# An antibody Fv against ribosomal protein bL21

The target is bL21, a protein of the bacterial large ribosomal subunit.

Target sequence: MSYAIIKTGGKQYRVRQGDRLRVEKLAGDVGAEISLDSVLALGGGADLKLGDGLGLVTAKILAHGRGRKIRIWKSKRRKGYEKRQGHRQSYTEIQITALPA

Starting design: VH: EVQLVQSGAEVKKPGESLKISCKGSGYTDDFFFIGWVRQMPGKGLEWMGIIDPYAGATRYSPSFQGQVTISADKSISTAYLQWSSLKASDTAMYYCARLDLDKGILYFWGQGTLVTVSS VL: DIVMTQSPDSLAVSLGERATINCKSSQSVYSSSSGKNLLAWYQQKPGQPPKLLIYWGSTLESGVPDRFSGSGSGTDFTLTISSLQAEDVAVYYCQQLSGHLFTFGQGTKVEIK

The two are predicted to dock like this:
């Protein structure tokens, strides 16, 4: 029942051991185990733990990829012209392997 | 978008129990923490505690630990503040607000619930 | 506990003049997890809930007039209203969330002189 609130790529996530999630691209090879050090909170007991020094969340990199295309708006959207530039958001799929004790 | 609507004003006597509510609409994201804040008449803001409604984990101010119970029912997007035995000194305005841990702020404040405890 | 101390408790300022409110914390409000000072300023008018003005010490909340600014770091922070308007009459609170506890300053009442 233990969980952590982590911040990565400017976003917050509630994670538990074993969870799989996609986050903003992280460095590391597929199969590598990494540490996520921006832990904002720990829960799972009656008390919510806050503040610095909560420990590290470890995760395994499962894949890297690019997600859905994002349409880029040109400032003018000129008549008779439509430019669809796809910016695929790079992501890393991870599996949470451990929460802080 | 996100709104917090609190239950109505309460007039109680010392020794009575009370449970007030803070219902959110737009609880669509996974990170939705609720804080409770007391404001005694003519006084400043005092935080009472926070709850993660998803899992029910709480963190109380030392001044309020053991004095109130904070709980939630995530199935109806509602947080609660509860007293088992009210005192006259519990007379105050009570606010709930959404907490953002990364910014360290309370925002989307509820309208407040006035609790009056008098003999 | 982190104690937040505001000064002054009350401030009277002429319309169009600068108002300055100080907030001092008993410990640093810097969060290594966020990489920011977790220090916010709120405005509260009678009968209303508080309204967020500034977070991370100096970041202006969307929709807040730019006459409001925040500065400082660590333990010492300042809210400045560069040119006081009639609608700025309120009580102002600083607030932190960095030391396992969420605390407010005692408030500063701003009035028109």
């Amino acid at each position: 029942m233990s969980y952590a609130i982590i911040k990565t790529g400017g976003k917050q996530y509630r994670v538990r051991q074993g969870d799989r999630l996609r986050v903003e691209k992280l460095a590391g090879d597929v199969g590598a185990e990494i540490s996520l050090d921006s832990v904002l909170a720990l829960g799972g007991g009656a008390d919510l733990k806050l503040g610095d020094g909560l420990g590290l969340v470890t995760a395994k990199i499962l894949a890297h990829g690019r997600g859905r295309k994002i349409r880029i708006w040109k400032s003018k959207r000129r008549k008779g012209y439509e430019k669809r530039q796809g910016h695929r958001q790079s992501y890393t799929e991870i599996q949470i392997t451990a929460l802080p004790a | 978008e996100v709104q917090l609507v609190q239950s109505g004003a309460e007039v109680k006597k010392p020794g009575e129990s009370l449970k007030i509510s803070c219902k959110g609409s737009g609880y669509t994201d996974d990170f939705f923490f609720i804080g409770w804040v007391r404001q005694m008449p003519g006084k400043g803001l005092e935080w009472m505690g926070i709850i993660d409604p998803y899992a029910g984990a709480t963190r109380y101010s030392p001044s309020f630990q053991g004095q109130v119970t904070i709980s939630a029912d995530k199935s109806i997007s509602t947080a609660y503040l509860q007293w088992s035995s009210l005192k006259a000194s519990d007379t105050a305005m009570y606010y709930c607000a959404r907490l953002d841990l990364d910014k360290g702020i309370l925002y989307f404040w509820g309208q407040g619930t006035l609790v009056t405890v008098s003999s | 506990d982190i104690v937040m101390t505001q000064s002054p408790d009350s401030l009277a300022v002429s319309l169009g003049e600068r108002a300055t409110i100080n907030c001092k914390s008993s410990q640093s409000v810097y969060s290594s997890s966020s990489g920011k000072n977790l220090l916010a300023w709120y405005q509260q008018k009678p009968g209303q809930p508080p309204k967020l003005l500034i977070y991370w010490g100096s970041t202006l909340e969307s929709g807040v007039p730019d006459r409001f600014s925040g500065s400082g770091s660590g333990t010492d922070f300042t809210l400045t209203i560069s040119s006081l308007q009639a609608e700025d009459v309120a009580v102002y609170y600083c607030q932190q969330l960095s030391g396992h506890l969420f605390t407010f300053g005692q408030g500063t009442k701003v009035e028109i002189k």

All structures and effects on binding here are computed predictions, plausible but unmeasured. HC and LC denote the antibody's heavy and light chains, each numbered sequentially.

The starting design covers a hydrophobic patch with a polar rim. HC Phe31, Phe33, Ile50 and Leu101 lie across target Ile5, Leu40, Leu48 and Leu50. HC Asp52 hydrogen-bonds to target Tyr3 and forms a salt bridge with target Arg14, while HC Asp102 pairs with target Lys7. Serines in CDR-L1 hold target Asp52, which sits in a loop.

## LC Ser33→Gly

With LC Ser33→Gly in place, predicted binding is about the same as for the starting design. This CDR-L1 position gives up its hydrogen bonds to target Val39 and Asp52, keeping only a backbone bond to target Ser38. The lost bonds appear to add little, perhaps because water can replace them. Serine stays.

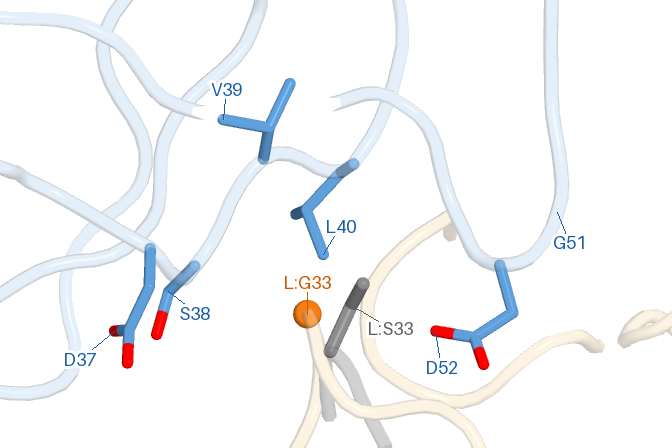
LC Ser33→Gly near target Ser38, Val39 and Asp52, with the old side chain gray, the new residue orange and target residues blue. Throughout, dashed lines are the polar contacts of just the one model drawn; the text follows the consensus of the predictions, so the two can differ.

## HC Tyr54→Glu

When HC Tyr54→Glu is modeled, the complex is stabilized. Both residues rest against target Arg14 from CDR-H2. No salt bridge appears, but a negative charge near the arginine plausibly helps. The swap is carried forward.

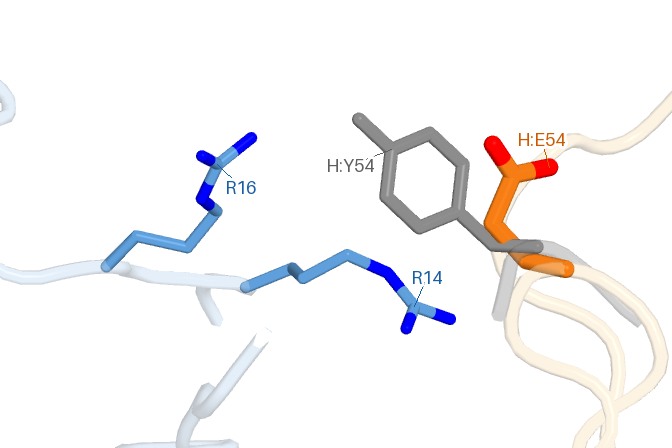
HC Tyr54→Glu beside target Arg14 and Arg16.

## HC Ile50→Leu

The binder carrying HC Ile50→Leu matches the best design so far in predicted binding. Isoleucine in CDR-H2 sits against target Leu48 and Leu50, which leucine only grazes. HC Leu101 picks up contact with target Leu50, possibly compensating. The swap is not kept.

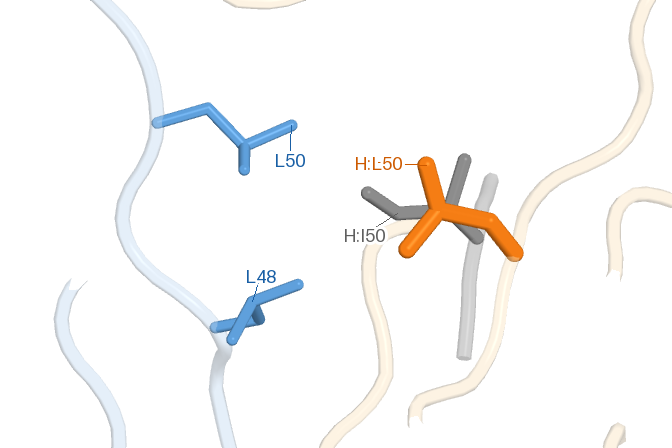
HC Ile50→Leu with target Leu48 and Leu50.

## HC Ile50→Trp

The computed outcome of HC Ile50→Trp is essentially no change in target engagement. Tryptophan touches target Leu50 but loses Leu48, while HC Phe33 gains target Ala41 and Leu50. The site seems to accept several hydrophobic shapes, and isoleucine remains.

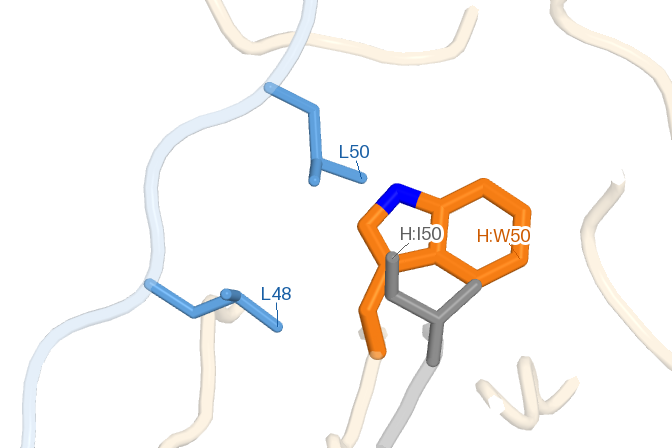
HC Ile50→Trp with target Leu48 and Leu50.

## HC Asp52→Tyr

The predicted effect of HC Asp52→Tyr on binding is detrimental. The new CDR-H2 ring contacts target Tyr3, Ile5 and Arg14, and even hydrogen-bonds to the arginine. However, the salt bridge and the hydrogen bond to target Tyr3 are gone. Added surface apparently cannot replace a well-placed carboxylate, so aspartate stays.

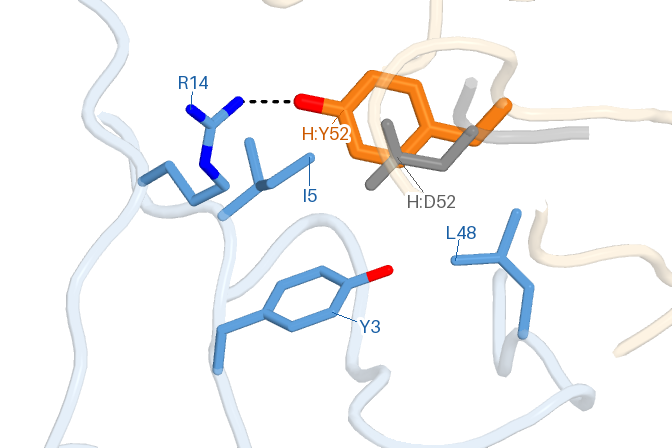
HC Asp52→Tyr among target Tyr3, Ile5, Arg14 and Leu48.

## LC Ser33→Thr

What LC Ser33→Thr does, basically, is leave predicted binding as it was. Threonine retains a hydroxyl and the bonds to target Asp52, though those to target Ser38 and Val39 lapse. As with glycine, the position looks tolerant. The swap is set aside.

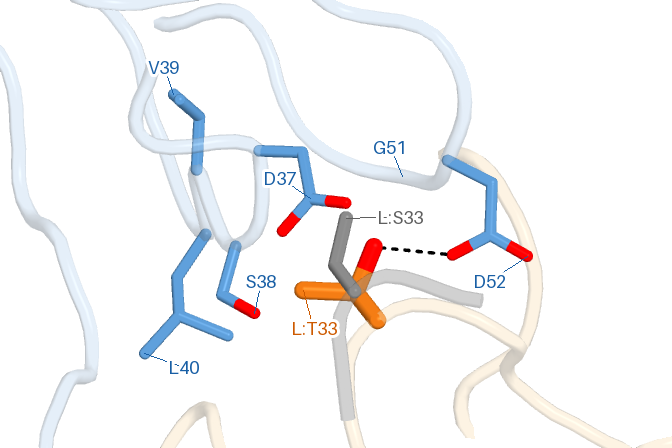
LC Ser33→Thr near target Ser38, Val39 and Asp52.

## HC Asp52→Pro + HC Leu101→Tyr

With HC Asp52→Pro + HC Leu101→Tyr in place, predicted binding is far weaker than for the best design so far. This step yields no reliable placement of the antibody, so new contacts cannot explain the result. Proline removes the carboxylate that served target Tyr3 and Arg14, and tyrosine enlarges a CDR-H3 residue facing target Ile5 and Leu40. Either could matter, and neither is kept.

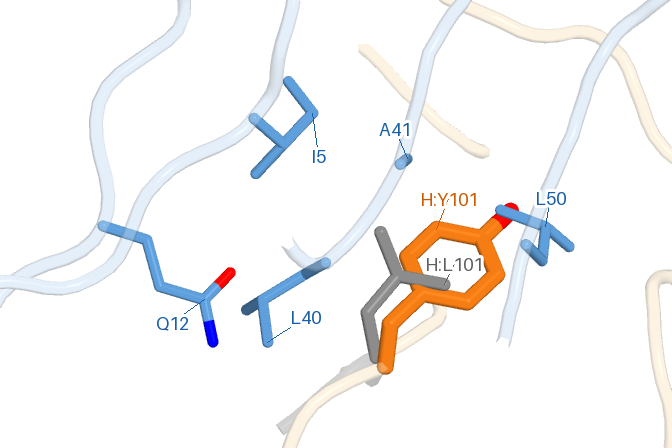
HC Leu101→Tyr, one swap of the pair, near target Ile5, Leu40, Ala41 and Leu50.

## HC Leu101→Tyr

When HC Leu101→Tyr is modeled alone, the complex is destabilized. Tyrosine keeps target Leu40 and reaches Ala41 and Leu50, but leaves Ile5. A compact aliphatic side chain probably fits these strand residues better than a ring with a polar tip, and leucine stays. The loss is smaller than in the previous step, suggesting that proline adds harm there.

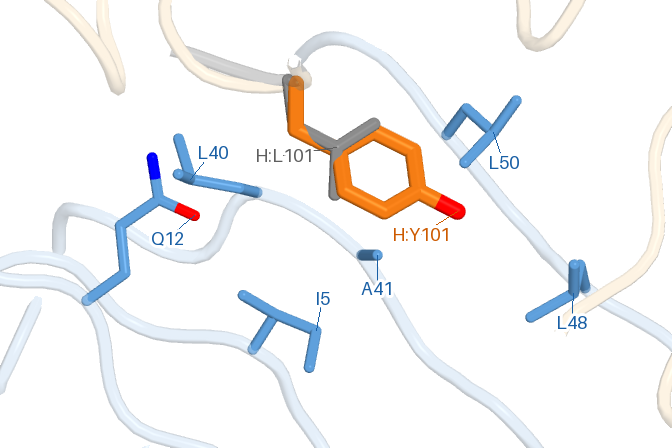
HC Leu101→Tyr among target Ile5, Leu40, Ala41, Leu48 and Leu50.

## HC Gly104→Met

The binder carrying HC Gly104→Met is predicted to outperform the best design so far. Glycine in CDR-H3 makes no lasting contact, whereas methionine reaches target Leu50. HC Phe33 also gains target Ala41 and Leu50, although some CDR-L1 hydrogen bonds disappear. Fuller burial of the hydrophobic patch is the likely benefit. The swap is carried forward.

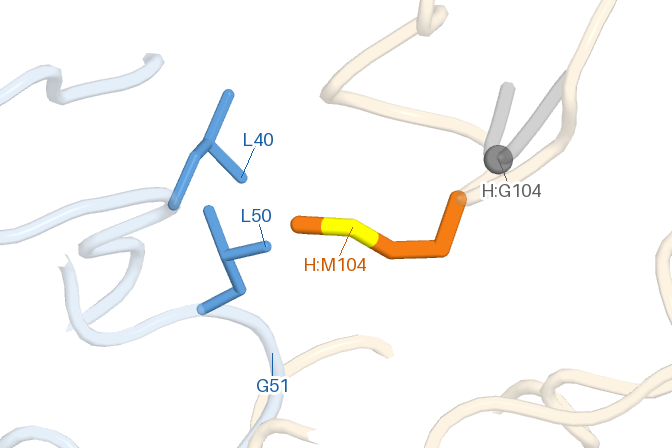
HC Gly104→Met beside target Leu40, Leu50 and Gly51.

## HC Phe31→Tyr + HC Asp52→Pro

The computed outcome of HC Phe31→Tyr + HC Asp52→Pro is a large loss in target engagement. Tyrosine in CDR-H1 preserves the phenylalanine's contacts and adds a hydrogen bond to the backbone of target Arg14. Proline touches target Leu48 but abandons Tyr3 and Arg14, and HC Glu54 now forms a salt bridge to that arginine. The missing aspartate is the likelier cause, though this step does not separate the swaps. Both are dropped.

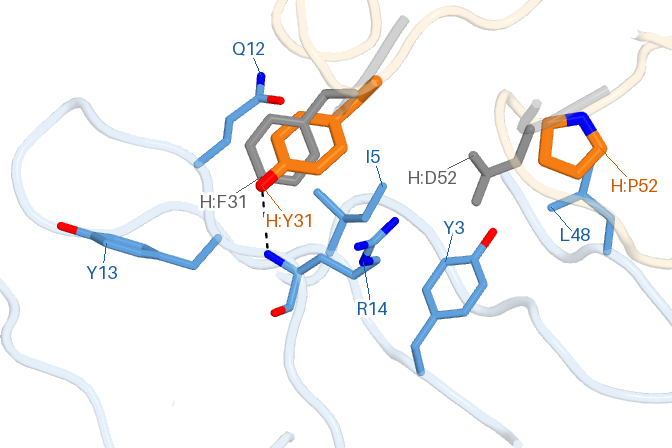
HC Phe31→Tyr + HC Asp52→Pro with target Tyr3, Ile5, Gln12, Tyr13, Arg14 and Leu48.

## LC Ser34→Tyr

The predicted effect of LC Ser34→Tyr on binding is neutral. Serine in CDR-L1 has no stable partner, while tyrosine reaches target Leu40. Nearby contacts are exchanged: HC Leu99 and LC Leu97 leave target Leu50 as LC Phe102 meets it. Gains and losses may cancel, and serine remains.

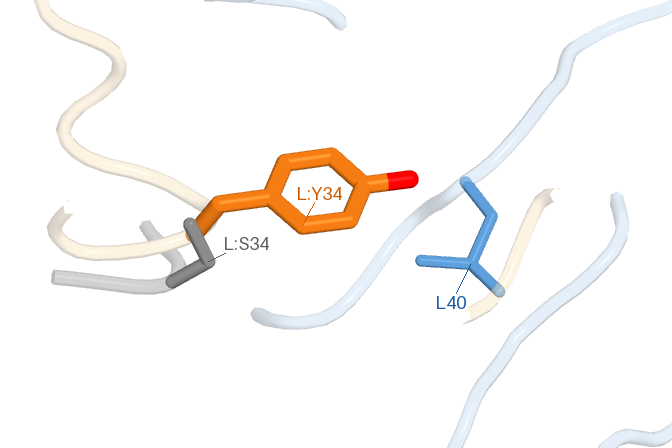
LC Ser34→Tyr beside target Leu40.

## HC Thr58→Phe

HC Thr58→Phe basically leaves modeled binding where it was. This CDR-H2 residue bonds to target Leu48 backbone to backbone, which works with either side chain. The ring adds a contact with target Ala46 to no evident benefit, and is not kept.

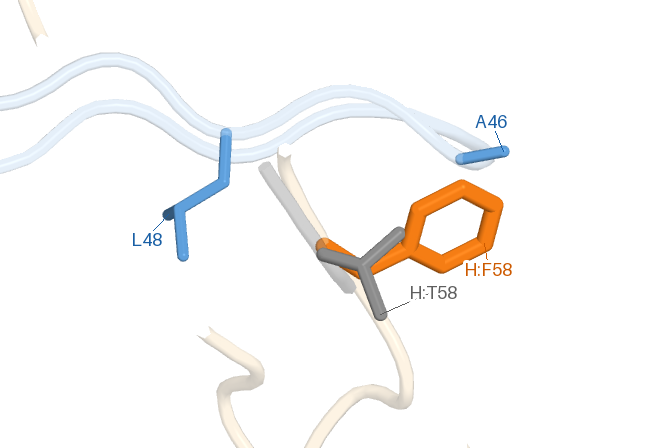
HC Thr58→Phe near target Ala46 and Leu48.

## HC Phe31→Ile + LC Phe102→Leu

With HC Phe31→Ile + LC Phe102→Leu in place, predicted binding is stronger than for the best design so far. Isoleucine keeps target Ile5, Gln12 and Tyr13 but releases Arg14. In CDR-L3, leucine loses the phenylalanine's glancing contact with target Leu50. Meanwhile, HC Phe33 gains target Ile5, and LC Ser98 forms a backbone hydrogen bond with target Asp52. Smaller side chains may let their neighbors settle closer, but neither swap can be credited alone. Both are carried forward.

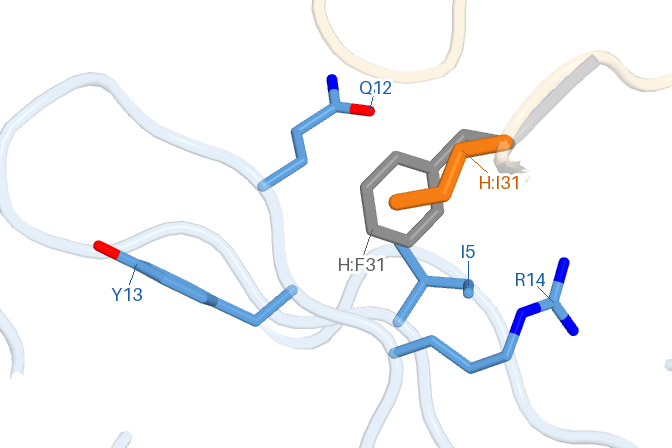
HC Phe31→Ile, one swap of the pair, with target Ile5, Gln12, Tyr13 and Arg14.

## HC Asp52→Leu + LC Ser98→Asp

When HC Asp52→Leu + LC Ser98→Asp is modeled, the complex is greatly destabilized. Leucine touches target Ile5 but cannot supply the polar bonds to target Tyr3 and Arg14, and HC Glu54 again takes up the arginine. The new CDR-L3 aspartate loses the backbone bond to target Asp52, possibly through repulsion between like charges. Either swap could contribute, and both are dropped.

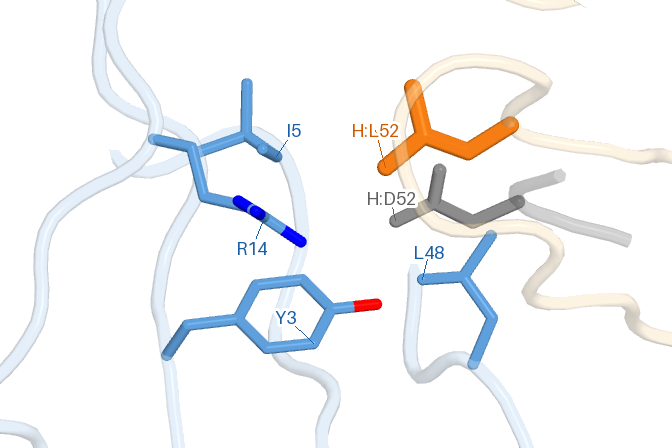
HC Asp52→Leu, one swap of the pair, among target Tyr3, Ile5, Arg14 and Leu48.

## LC His100→Gln

The binder carrying LC His100→Gln is expected to bind about as well as the best design so far. Both CDR-L3 side chains hydrogen-bond to the backbone of target Leu50, so they appear interchangeable in that role. Histidine stays.

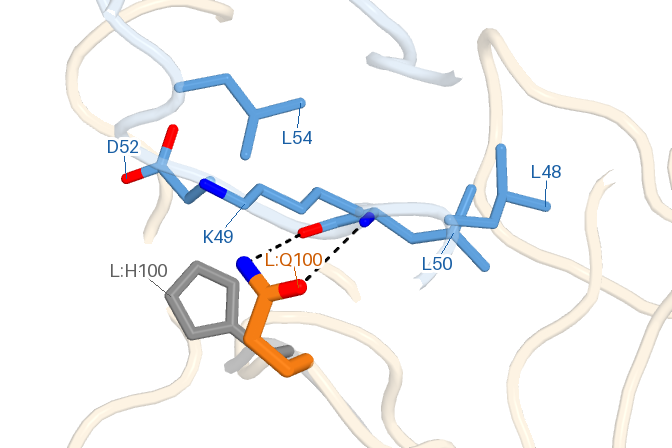
LC His100→Gln near target Leu48, Lys49, Leu50, Asp52 and Leu54.

## The resulting design

The best design overall carries HC Phe31→Ile + HC Tyr54→Glu + HC Gly104→Met + LC Phe102→Leu. It is predicted to bind far better than the start, and its interface is modeled with confidence. Here HC Met104 rests on target Leu40 rather than Leu50.

Final design: VH: EVQLVQSGAEVKKPGESLKISCKGSGYTDDIFFIGWVRQMPGKGLEWMGIIDPEAGATRYSPSFQGQVTISADKSISTAYLQWSSLKASDTAMYYCARLDLDKMILYFWGQGTLVTVSS VL: DIVMTQSPDSLAVSLGERATINCKSSQSVYSSSSGKNLLAWYQQKPGQPPKLLIYWGSTLESGVPDRFSGSGSGTDFTLTISSLQAEDVAVYYCQQLSGHLLTFGQGTKVEIK

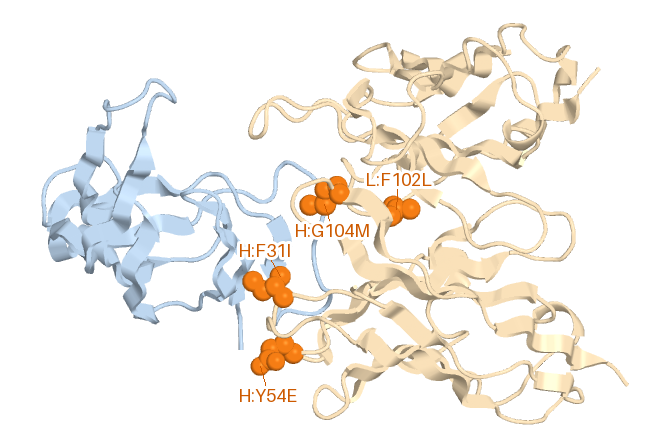
The whole complex, with the target pale blue, the binder pale orange and side chains that differ from the start as orange spheres.

## What bL21 wants from a binder

The predictions favor hydrophobic cover over target Ile5, Leu40, Leu48 and Leu50, supplied largely by HC Ile31, Phe33, Ile50, Leu101 and Met104. Fit seems to matter more than bulk: methionine helps in place of HC Gly104, whereas rings replacing HC Ile50, HC Thr58 or LC Ser34 bring no clear gain.

At the rim, they favor acidic side chains near target Arg14, with HC Glu54 beside it and HC Asp52 bonding to both it and target Tyr3. HC Asp102 pairs with target Lys7, though no swap tests its value. The target loop from Leu48 to Asp52 is held by the backbones of HC Thr58 and LC Ser98, by CDR-L1 serines, and by histidine or glutamine at LC position 100.

The predictions argue against tyrosine at HC position 101 and, less certainly, an acid facing target Asp52. Above all, they favor keeping HC Asp52, since every variant that replaces it is predicted to bind more weakly.